# Nanobody mutations at a helix-and-loop site on a MarR family regulator

The site on this MarR family transcriptional regulator from Myxococcota posed a mixed chemical problem: nonpolar helical surface lay beside loops bearing both acidic and basic side chains. A binder had to cover the first while accommodating the second.

Target sequence: MSTNDKAVAAHVLRHLARAHAKGRATRLDQLASDIGVRREDVRGVVTSLDAEGHVDARRMRLTMTGFALAASMRECHLASVRIPAPPPSQLHVA

Starting nanobody: QVQLQESGGGLVQAGGSLRLSCAASGRDFRLDGLGWFRQAPGKEREFVAAVMLYTGETYNADSVKGRFTISRDNAKNTVSLQMNSLKPEDTAVYYCAADVRDRYTKRYTMYWGQGTQVTVSS

This is the structural model for those sequences.
């Protein structure tokens, strides 16, 4: 997992823990918007966290280890998420 | 179905100790983890500690590290939380939680106890 993916993962864990505490459902598009990244980037991170057993991606909820990991981040500044520079594109010319 | 029964809460002076216990029971379930959360009045429920039952790995929130110890009791599906050096800010309802993996769907479901009150007086 890249450094940016790790930063996104920390934000995902924090958001899911807070949503649980408030009894709120979490949607992938809202999570991406709140973090400030593309939906596909969040989806990839959520899929990785699910594979590691920290998130149930179908329910968008933390597992026990997911809560533990989120709690370990509670008193730290979360790393800033970098948005990759868009690739140069010249897809069309009028 | 998983039922969780907490015990051991109560009133204690600051600097004192308490030991909470949680027993999980039910049918056709595989516990992956047992743990404790707490909720103080006017605050959100927060993670306290957990133990993963197949690896033995334990986790503690930073706010309780060095003071609280989660351990698996000799009885299966039972965990204890030893709480030492208690502070008034530890006052909360403490909830046992169980992380259960459905062996057919592979989904994780967290079950919650009804809670036990811990009150730490100055």
């Amino acid at each position: 997992m890249s450094t940016n993916d790790k930063a996104v993962a920390a934000h995902v864990l924090r958001h899911l823990a807070r949503a649980h505490a408030k009894g709120r459902a979490t949607r992938l598009d809202q999570l991406a918007s709140d973090i400030g990244v593309r939906r596909e980037d969040v989806r990839g991170v959520v899929t990785s966290l699910d594979a590691e057993g920290h998130v149930d991606a179908r329910r968008m909820r933390l597992t026990m280890t997911g809560f533990a990991l989120a709690a370990s981040m509670r008193e730290c500044h979360l790393a800033s998420v970098r948005i990759p520079a868009p690739p140069p594109s010249q897809l069309h010319v009028a | 179905q998983v039922q969780l029964q907490e015990s051991g809460g109560g009133l204690v002076q600051a600097g004192g100790s308490l030991r909470l216990s949680c027993a999980a029971s039910g049918r056709d379930f595989r516990l992956d983890g047992l743990g404790w959360f707490r909720q103080a009045p006017g605050k959100e429920r927060e993670f306290v500690a957990a133990v993963m039952l197949y690896t033995g790995e334990t986790y503690n929130a930073d706010s309780v590290k060095g003071r609280f110890t989660i351990s698996r009791d000799n009885a299966k599906n039972t965990v204890s939380l030893q709480m030492n050096s208690l502070k008034p800010e530890d006052t909360a309802v403490y909830y046992c939680a169980a992380d259960v993996r459905d062996r057919y769907t592979k989904r994780y479901t967290m079950y919650w106890g009804q809670g036990t009150q811990v009150t730490v007086s100055s």

All structures and binding outcomes described here were computed, and none was measured. Both chains were numbered sequentially, without an antibody numbering scheme. Every mutation was in the nanobody, and each mutant was compared with the parent sequence, the best design up to that point.

## Mutant 1

Relative to the parent sequence, G35→A/Y108→F greatly lowered predicted affinity. G35 in CDR1 had grazed target M64, while Y108 in CDR3 had rested against target T63 and formed a backbone hydrogen bond to target D56. The mutant could not be placed reliably, so neither the added methyl nor the lost hydroxyl could be blamed.

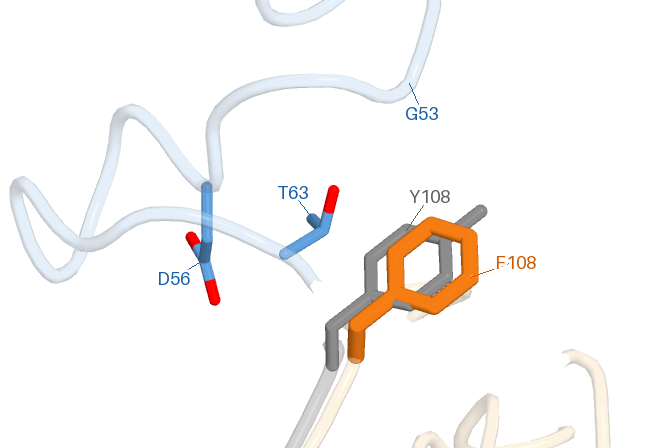
Y108→F with target G53, D56 and T63, showing the old side chain in gray, the new in orange and target residues in blue. The close-ups each come from a single predicted structure, whose polar contacts are dashed; a bond that most other predictions lack is treated as absent in the text.

## Mutant 2

When G33→Y/D99→Q was introduced, modelled binding was greatly weakened. G33 in CDR1 had skimmed target M64, and D99 in CDR3 had touched target T63 and M64, hydrogen-bonding to the latter's backbone. No dependable pose emerged, possibly because the larger side chains crowded this spot.

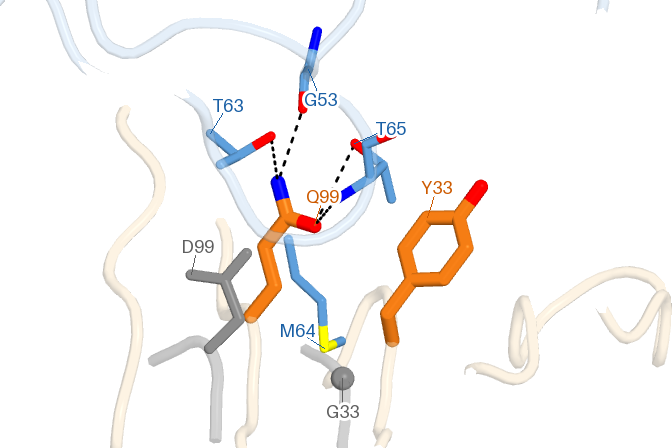
D99→Q and G33→Y with target G53, T63, M64 and T65.

## Mutant 3

L34→I/Y59→I underperformed the parent sequence in predicted binding. Residue 34 stayed marginal to target M64, while CDR2 residue 59 shifted from target T65 and A68 to A68, A71 and S72. Framework E46 lost its salt bridge to target R74, suggesting a subtly altered fit along the helix.

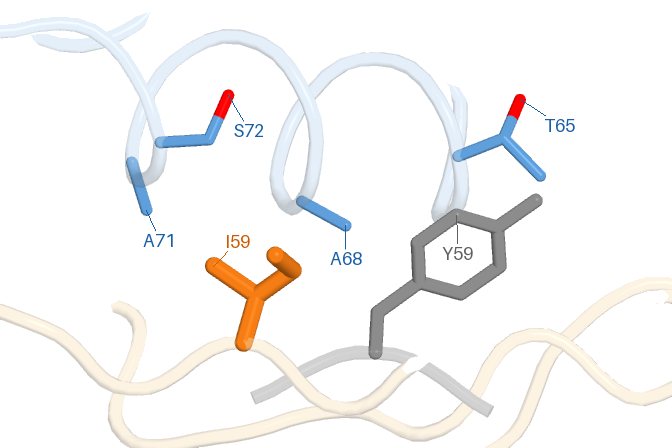
Y59→I with target T65, A68, A71 and S72.

## Mutant 4

The computed outcome of R30→S/T55→D/K106→G/Y108→R was a loss of affinity. The first three positions had no persistent target contact before or after. R108 gained a salt bridge to target D50 and a backbone hydrogen bond to target R59, but lost the bond to target D56. Nanobody E46 and Y59 also lost contacts, which may have outweighed the gains.

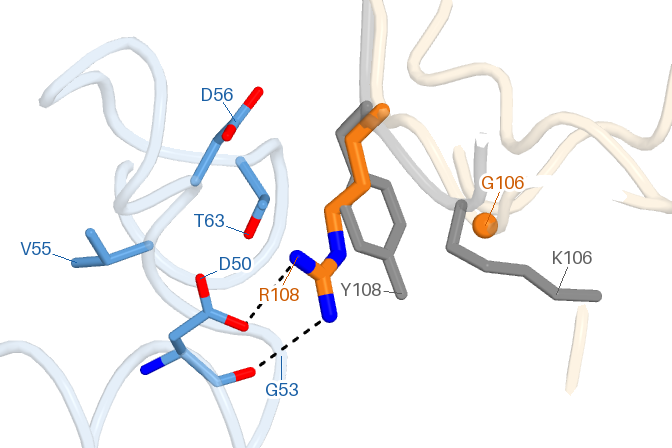
Y108→R and K106→G with target D50, G53, V55, D56 and T63.

## Mutant 5

G33→R/Y108→F lowered predicted affinity. R33 reached target M64 and T65, hydrogen-bonding to T65, but nanobody M52 and Y59 lost their respective contacts with those residues, as though displaced. F108 still met target T63 but lacked the backbone bond to target D56.

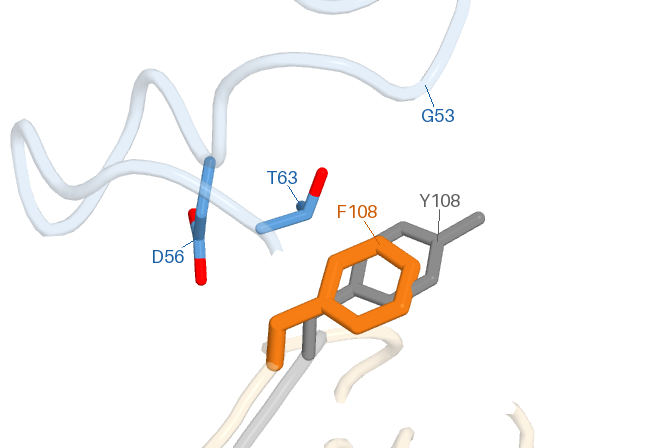
Y108→F with target G53, D56 and T63.

## Mutant 6

With G33→A/L34→M/R107→Q/Y108→W, modelled binding was improved, and this mutant became the parent sequence. A33 settled against target M64, while residue 34 remained peripheral. In CDR3, Q107 replaced a positive charge near target R58 and R59 with a hydrogen bond to R59. W108 lay against target D56 and T63, with backbone bonds to target D56 and R59. Reduced repulsion and broader packing plausibly helped, although no mutation was isolated.

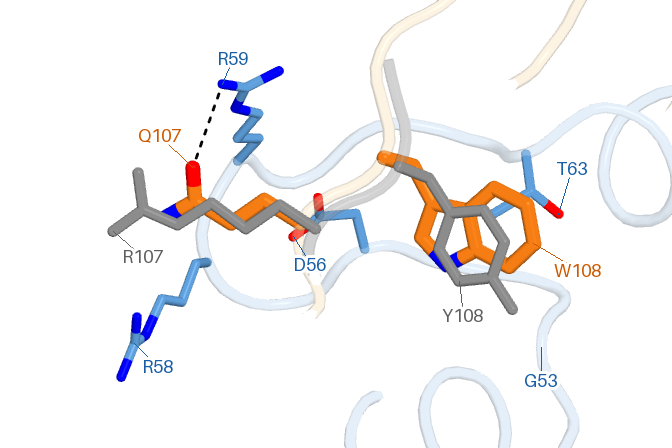
Y108→W and R107→Q with target G53, D56, R58, R59 and T63.

## Mutant 7

M34→A/G35→E/W108→L/M110→D fell far below the parent sequence in predicted binding and gave no trustworthy pose. The set removed the indole and introduced acids at position 35, beside target M64, and CDR3 position 110, which had covered target M64 and F67. Burying charge against these nonpolar residues would probably be costly.

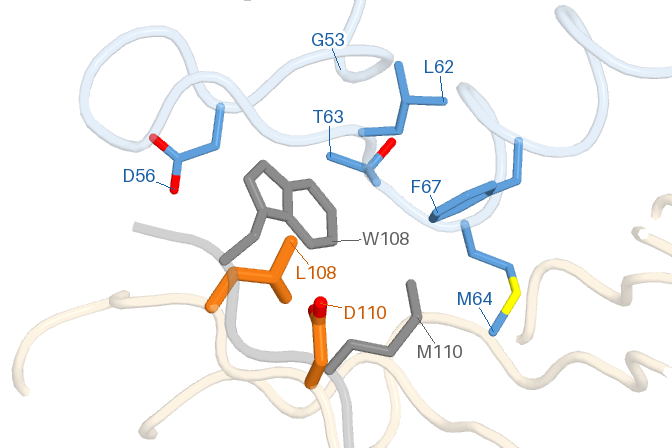
W108→L and M110→D, laid onto the parent's pose, with target G53, D56, L62, T63, M64 and F67.

## Mutant 8

D28→T/L31→I/V100→T/Q107→R produced essentially no change in computed affinity, and the parent sequence was retained. The first three positions stayed clear of the target. R107 kept contact with target R59 but exchanged a hydrogen bond for like-charge proximity, a trade apparently tolerated in this combination.

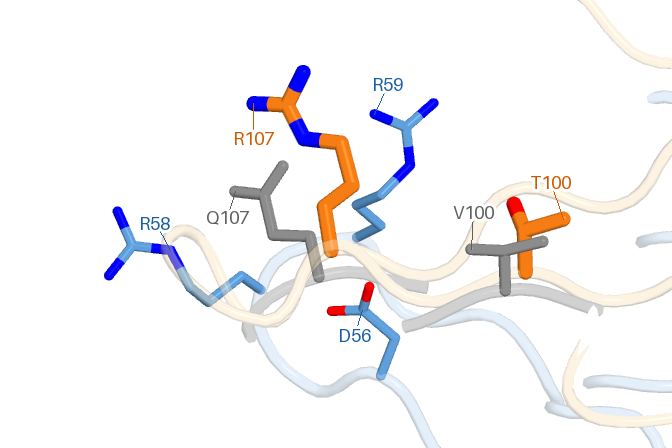
Q107→R and V100→T with target D56, R58 and R59.

## Mutant 9

R30→G/Y104→R/K106→G/M110→L reduced predicted affinity. Only residue 110 had consistently touched the target, and leucine merely brushed target R61, M64 and F67. The branched side chain may have fitted less closely than methionine, though the new glycines could also have loosened the loops.

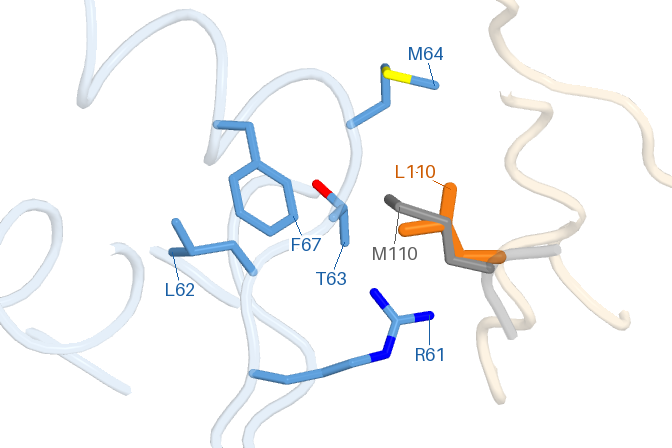
M110→L with target R61, L62, T63, M64 and F67.

## Mutant 10

Introducing A33→W/G35→V/Y59→T/W108→N sharply weakened modelled binding and changed the pose. W33 spread over target T63, M64 and F67, V35 lost contact, and T59 only skimmed target M64 and T65. N108 left the loop around target D56 for faint contacts near target H20 and R61. Moving bulk from position 108 to 33 may have undone the original fit.

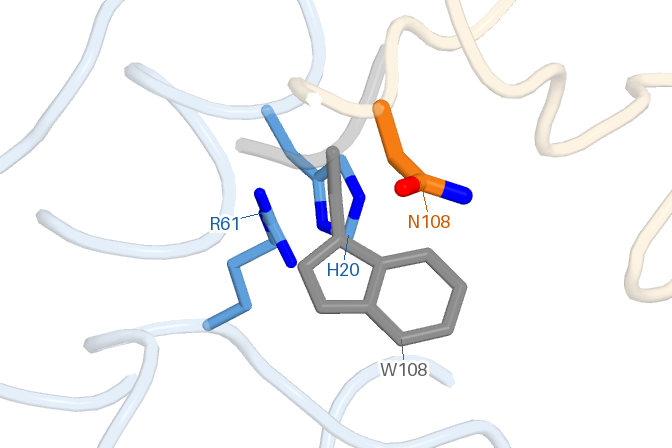
W108→N with target H20 and R61, the old binder laid onto the new pose.

## Mutant 11

A33→V/Y59→N/A98→S/D99→N substantially underperformed the parent sequence in predicted affinity. V33 and S98 remained beside target M64, N59 still met target A68, and N99 preserved the hydrogen bond to the target M64 backbone. Residue 59 lost target T65 and nanobody Q107 lost its packing with target R59, but these changes hardly explained so large a drop.

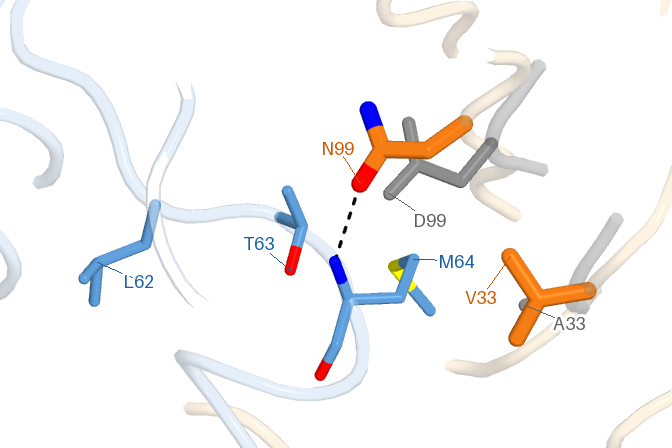
D99→N and A33→V with target L62, T63 and M64.

## Mutant 12

The predicted outcome of D28→T/D32→N was an improvement in binding, and both were carried into the parent sequence. Neither CDR1 position held a lasting target contact before or after. Elsewhere, nanobody R101 gained a salt bridge to target D50 and W108 reached target G53, while framework E44 lost a salt bridge to target R18. Removing two negative charges may have acted indirectly, through loop conformation or electrostatics.

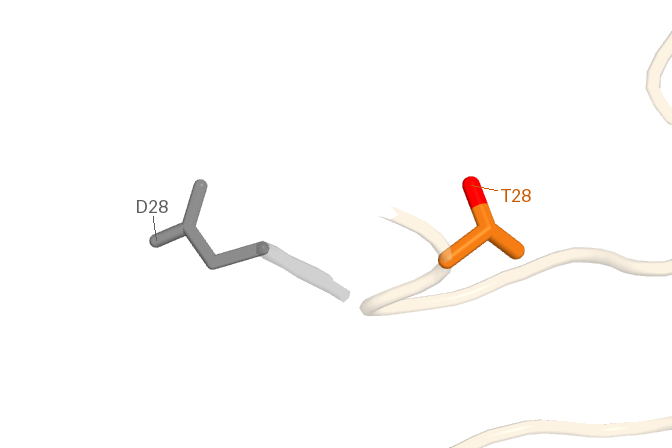
D28→T, with the old binder laid onto the new pose and no target residue near enough to draw.

## Mutant 13

Against the new parent sequence, A33→V/Y54→D/K106→G/Q107→R lowered computed affinity. V33 added target T65 to its contact with M64, and R107 brought positive charge near target R58 and R59, which glutamine had only grazed. Positions 54 and 106 stayed off the target, while nanobody E44, M52 and W112 lost contacts. Since mutant 8 had tolerated R107, repulsion alone was an unconvincing explanation.

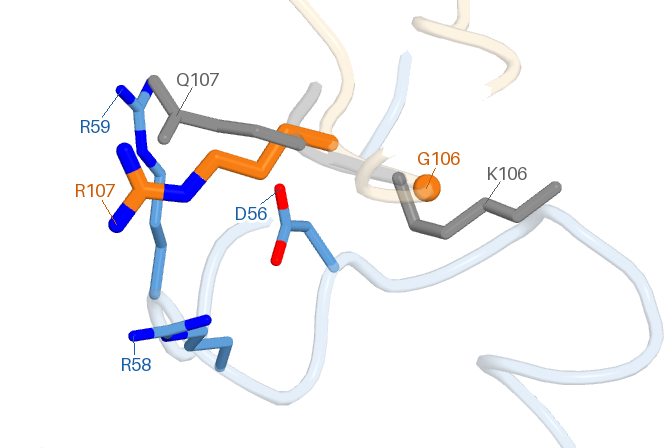
Q107→R and K106→G with target D56, R58 and R59.

## Mutant 14

When M52→N/W108→Y was introduced, predicted binding was weakened. N52 in CDR2 scarcely reached target T65, which methionine had covered. Y108 kept target D56 and T63 but lost target G53 and the backbone bond to target R59, and the bridge from nanobody R101 to target D50 disappeared. Both smaller side chains apparently covered less surface.

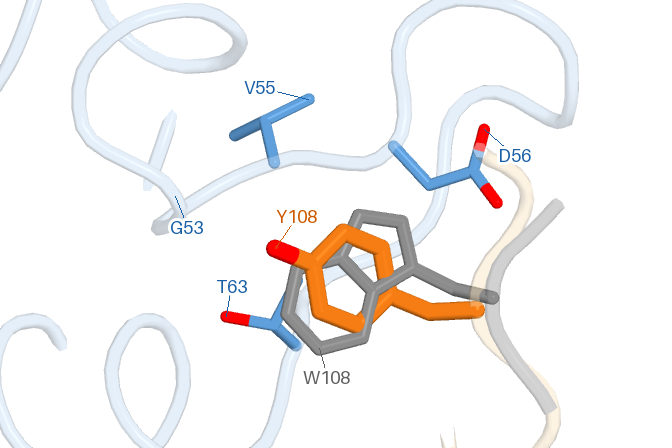
W108→Y with target G53, V55, D56 and T63.

## Mutant 15

Y59→A/A97→P/D99→E/T105→G trailed the parent sequence by a wide margin in modelled affinity. A59 still met target A68, P97 moved closer to target M64, and E99 kept the bond to that residue's backbone. G105 lost a faint contact with target R58, and the R101 bridge to target D50 broke. Proline, glycine and a longer acid may together have distorted CDR3.

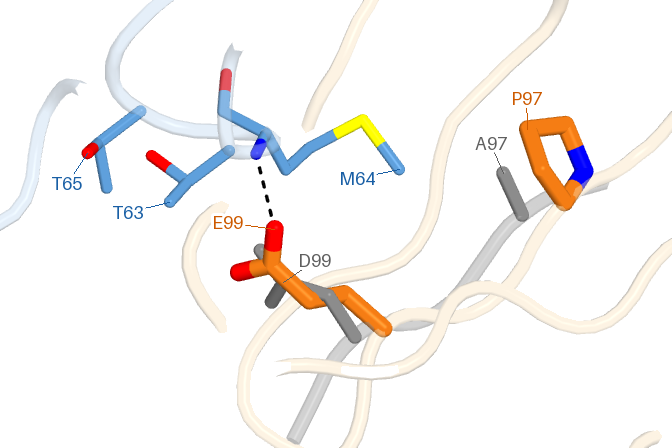
D99→E and A97→P with target T63, M64 and T65.

## Mutant 16

The computed result of G35→S/Y59→K was a large loss of affinity. K59, like tyrosine, contacted target A68. S35 pressed against target M64, while nanobody A50 lost that contact and W108 lost target G53. Serine may have intruded on space that glycine left for the target methionine, although lysine could also have contributed.

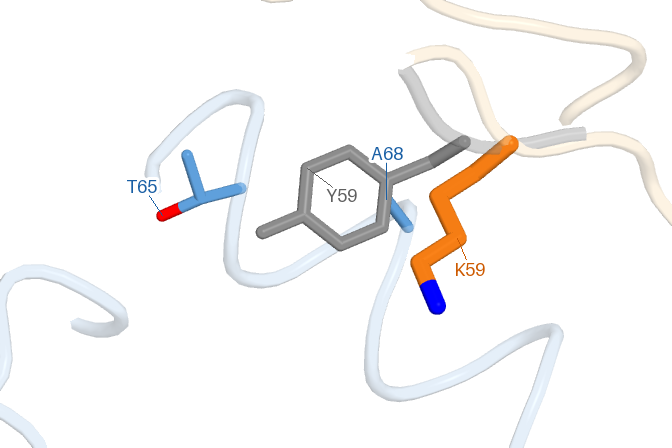
Y59→K with target T65 and A68.

## Final design and requirements of the site

The best design was mutant 12, which carried D28→T/D32→N/G33→A/L34→M/R107→Q/Y108→W. Its predicted binding was far better than that of the starting nanobody, and its interface was modelled with moderate confidence.

Final sequence: QVQLQESGGGLVQAGGSLRLSCAASGRTFRLNAMGWFRQAPGKEREFVAAVMLYTGETYNADSVKGRFTISRDNAKNTVSLQMNSLKPEDTAVYYCAADVRDRYTKQWTMYWGQGTQVTVSS

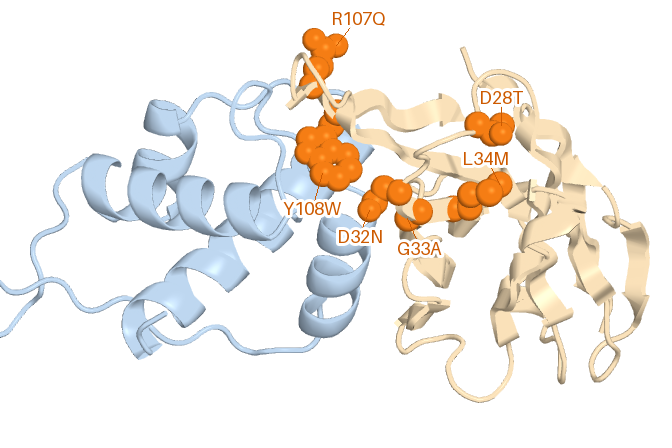
The final complex, with the target in pale blue, the nanobody in pale orange and side chains differing from the start as orange spheres.

The predictions favored a close, largely nonpolar fit around target M64 and F67, supplied by nanobody A33, F37, A50 and M110, with D99 bonding to the target backbone. Nanobody F47, M52 and Y59 covered the helix from target T65 to A71, while framework E44 and W112 met target H20 to K22. At the charged loop, the models preferred the broad ring of W108, with backbone bonds to target D56 and R59, and the R101 salt bridge to target D50. Neutral residues at nanobody positions 28, 32 and 107 accompanied gains, although arginine at 107 was tolerated once.

The predictions argued against side chains larger than alanine at position 33 and against replacing Y59, W108 or M110. Every mutant that altered G35 or D99 suffered a large predicted loss, even with conservative substitutions. Because mutations always came in groups, these preferences remained inferences from recurring patterns.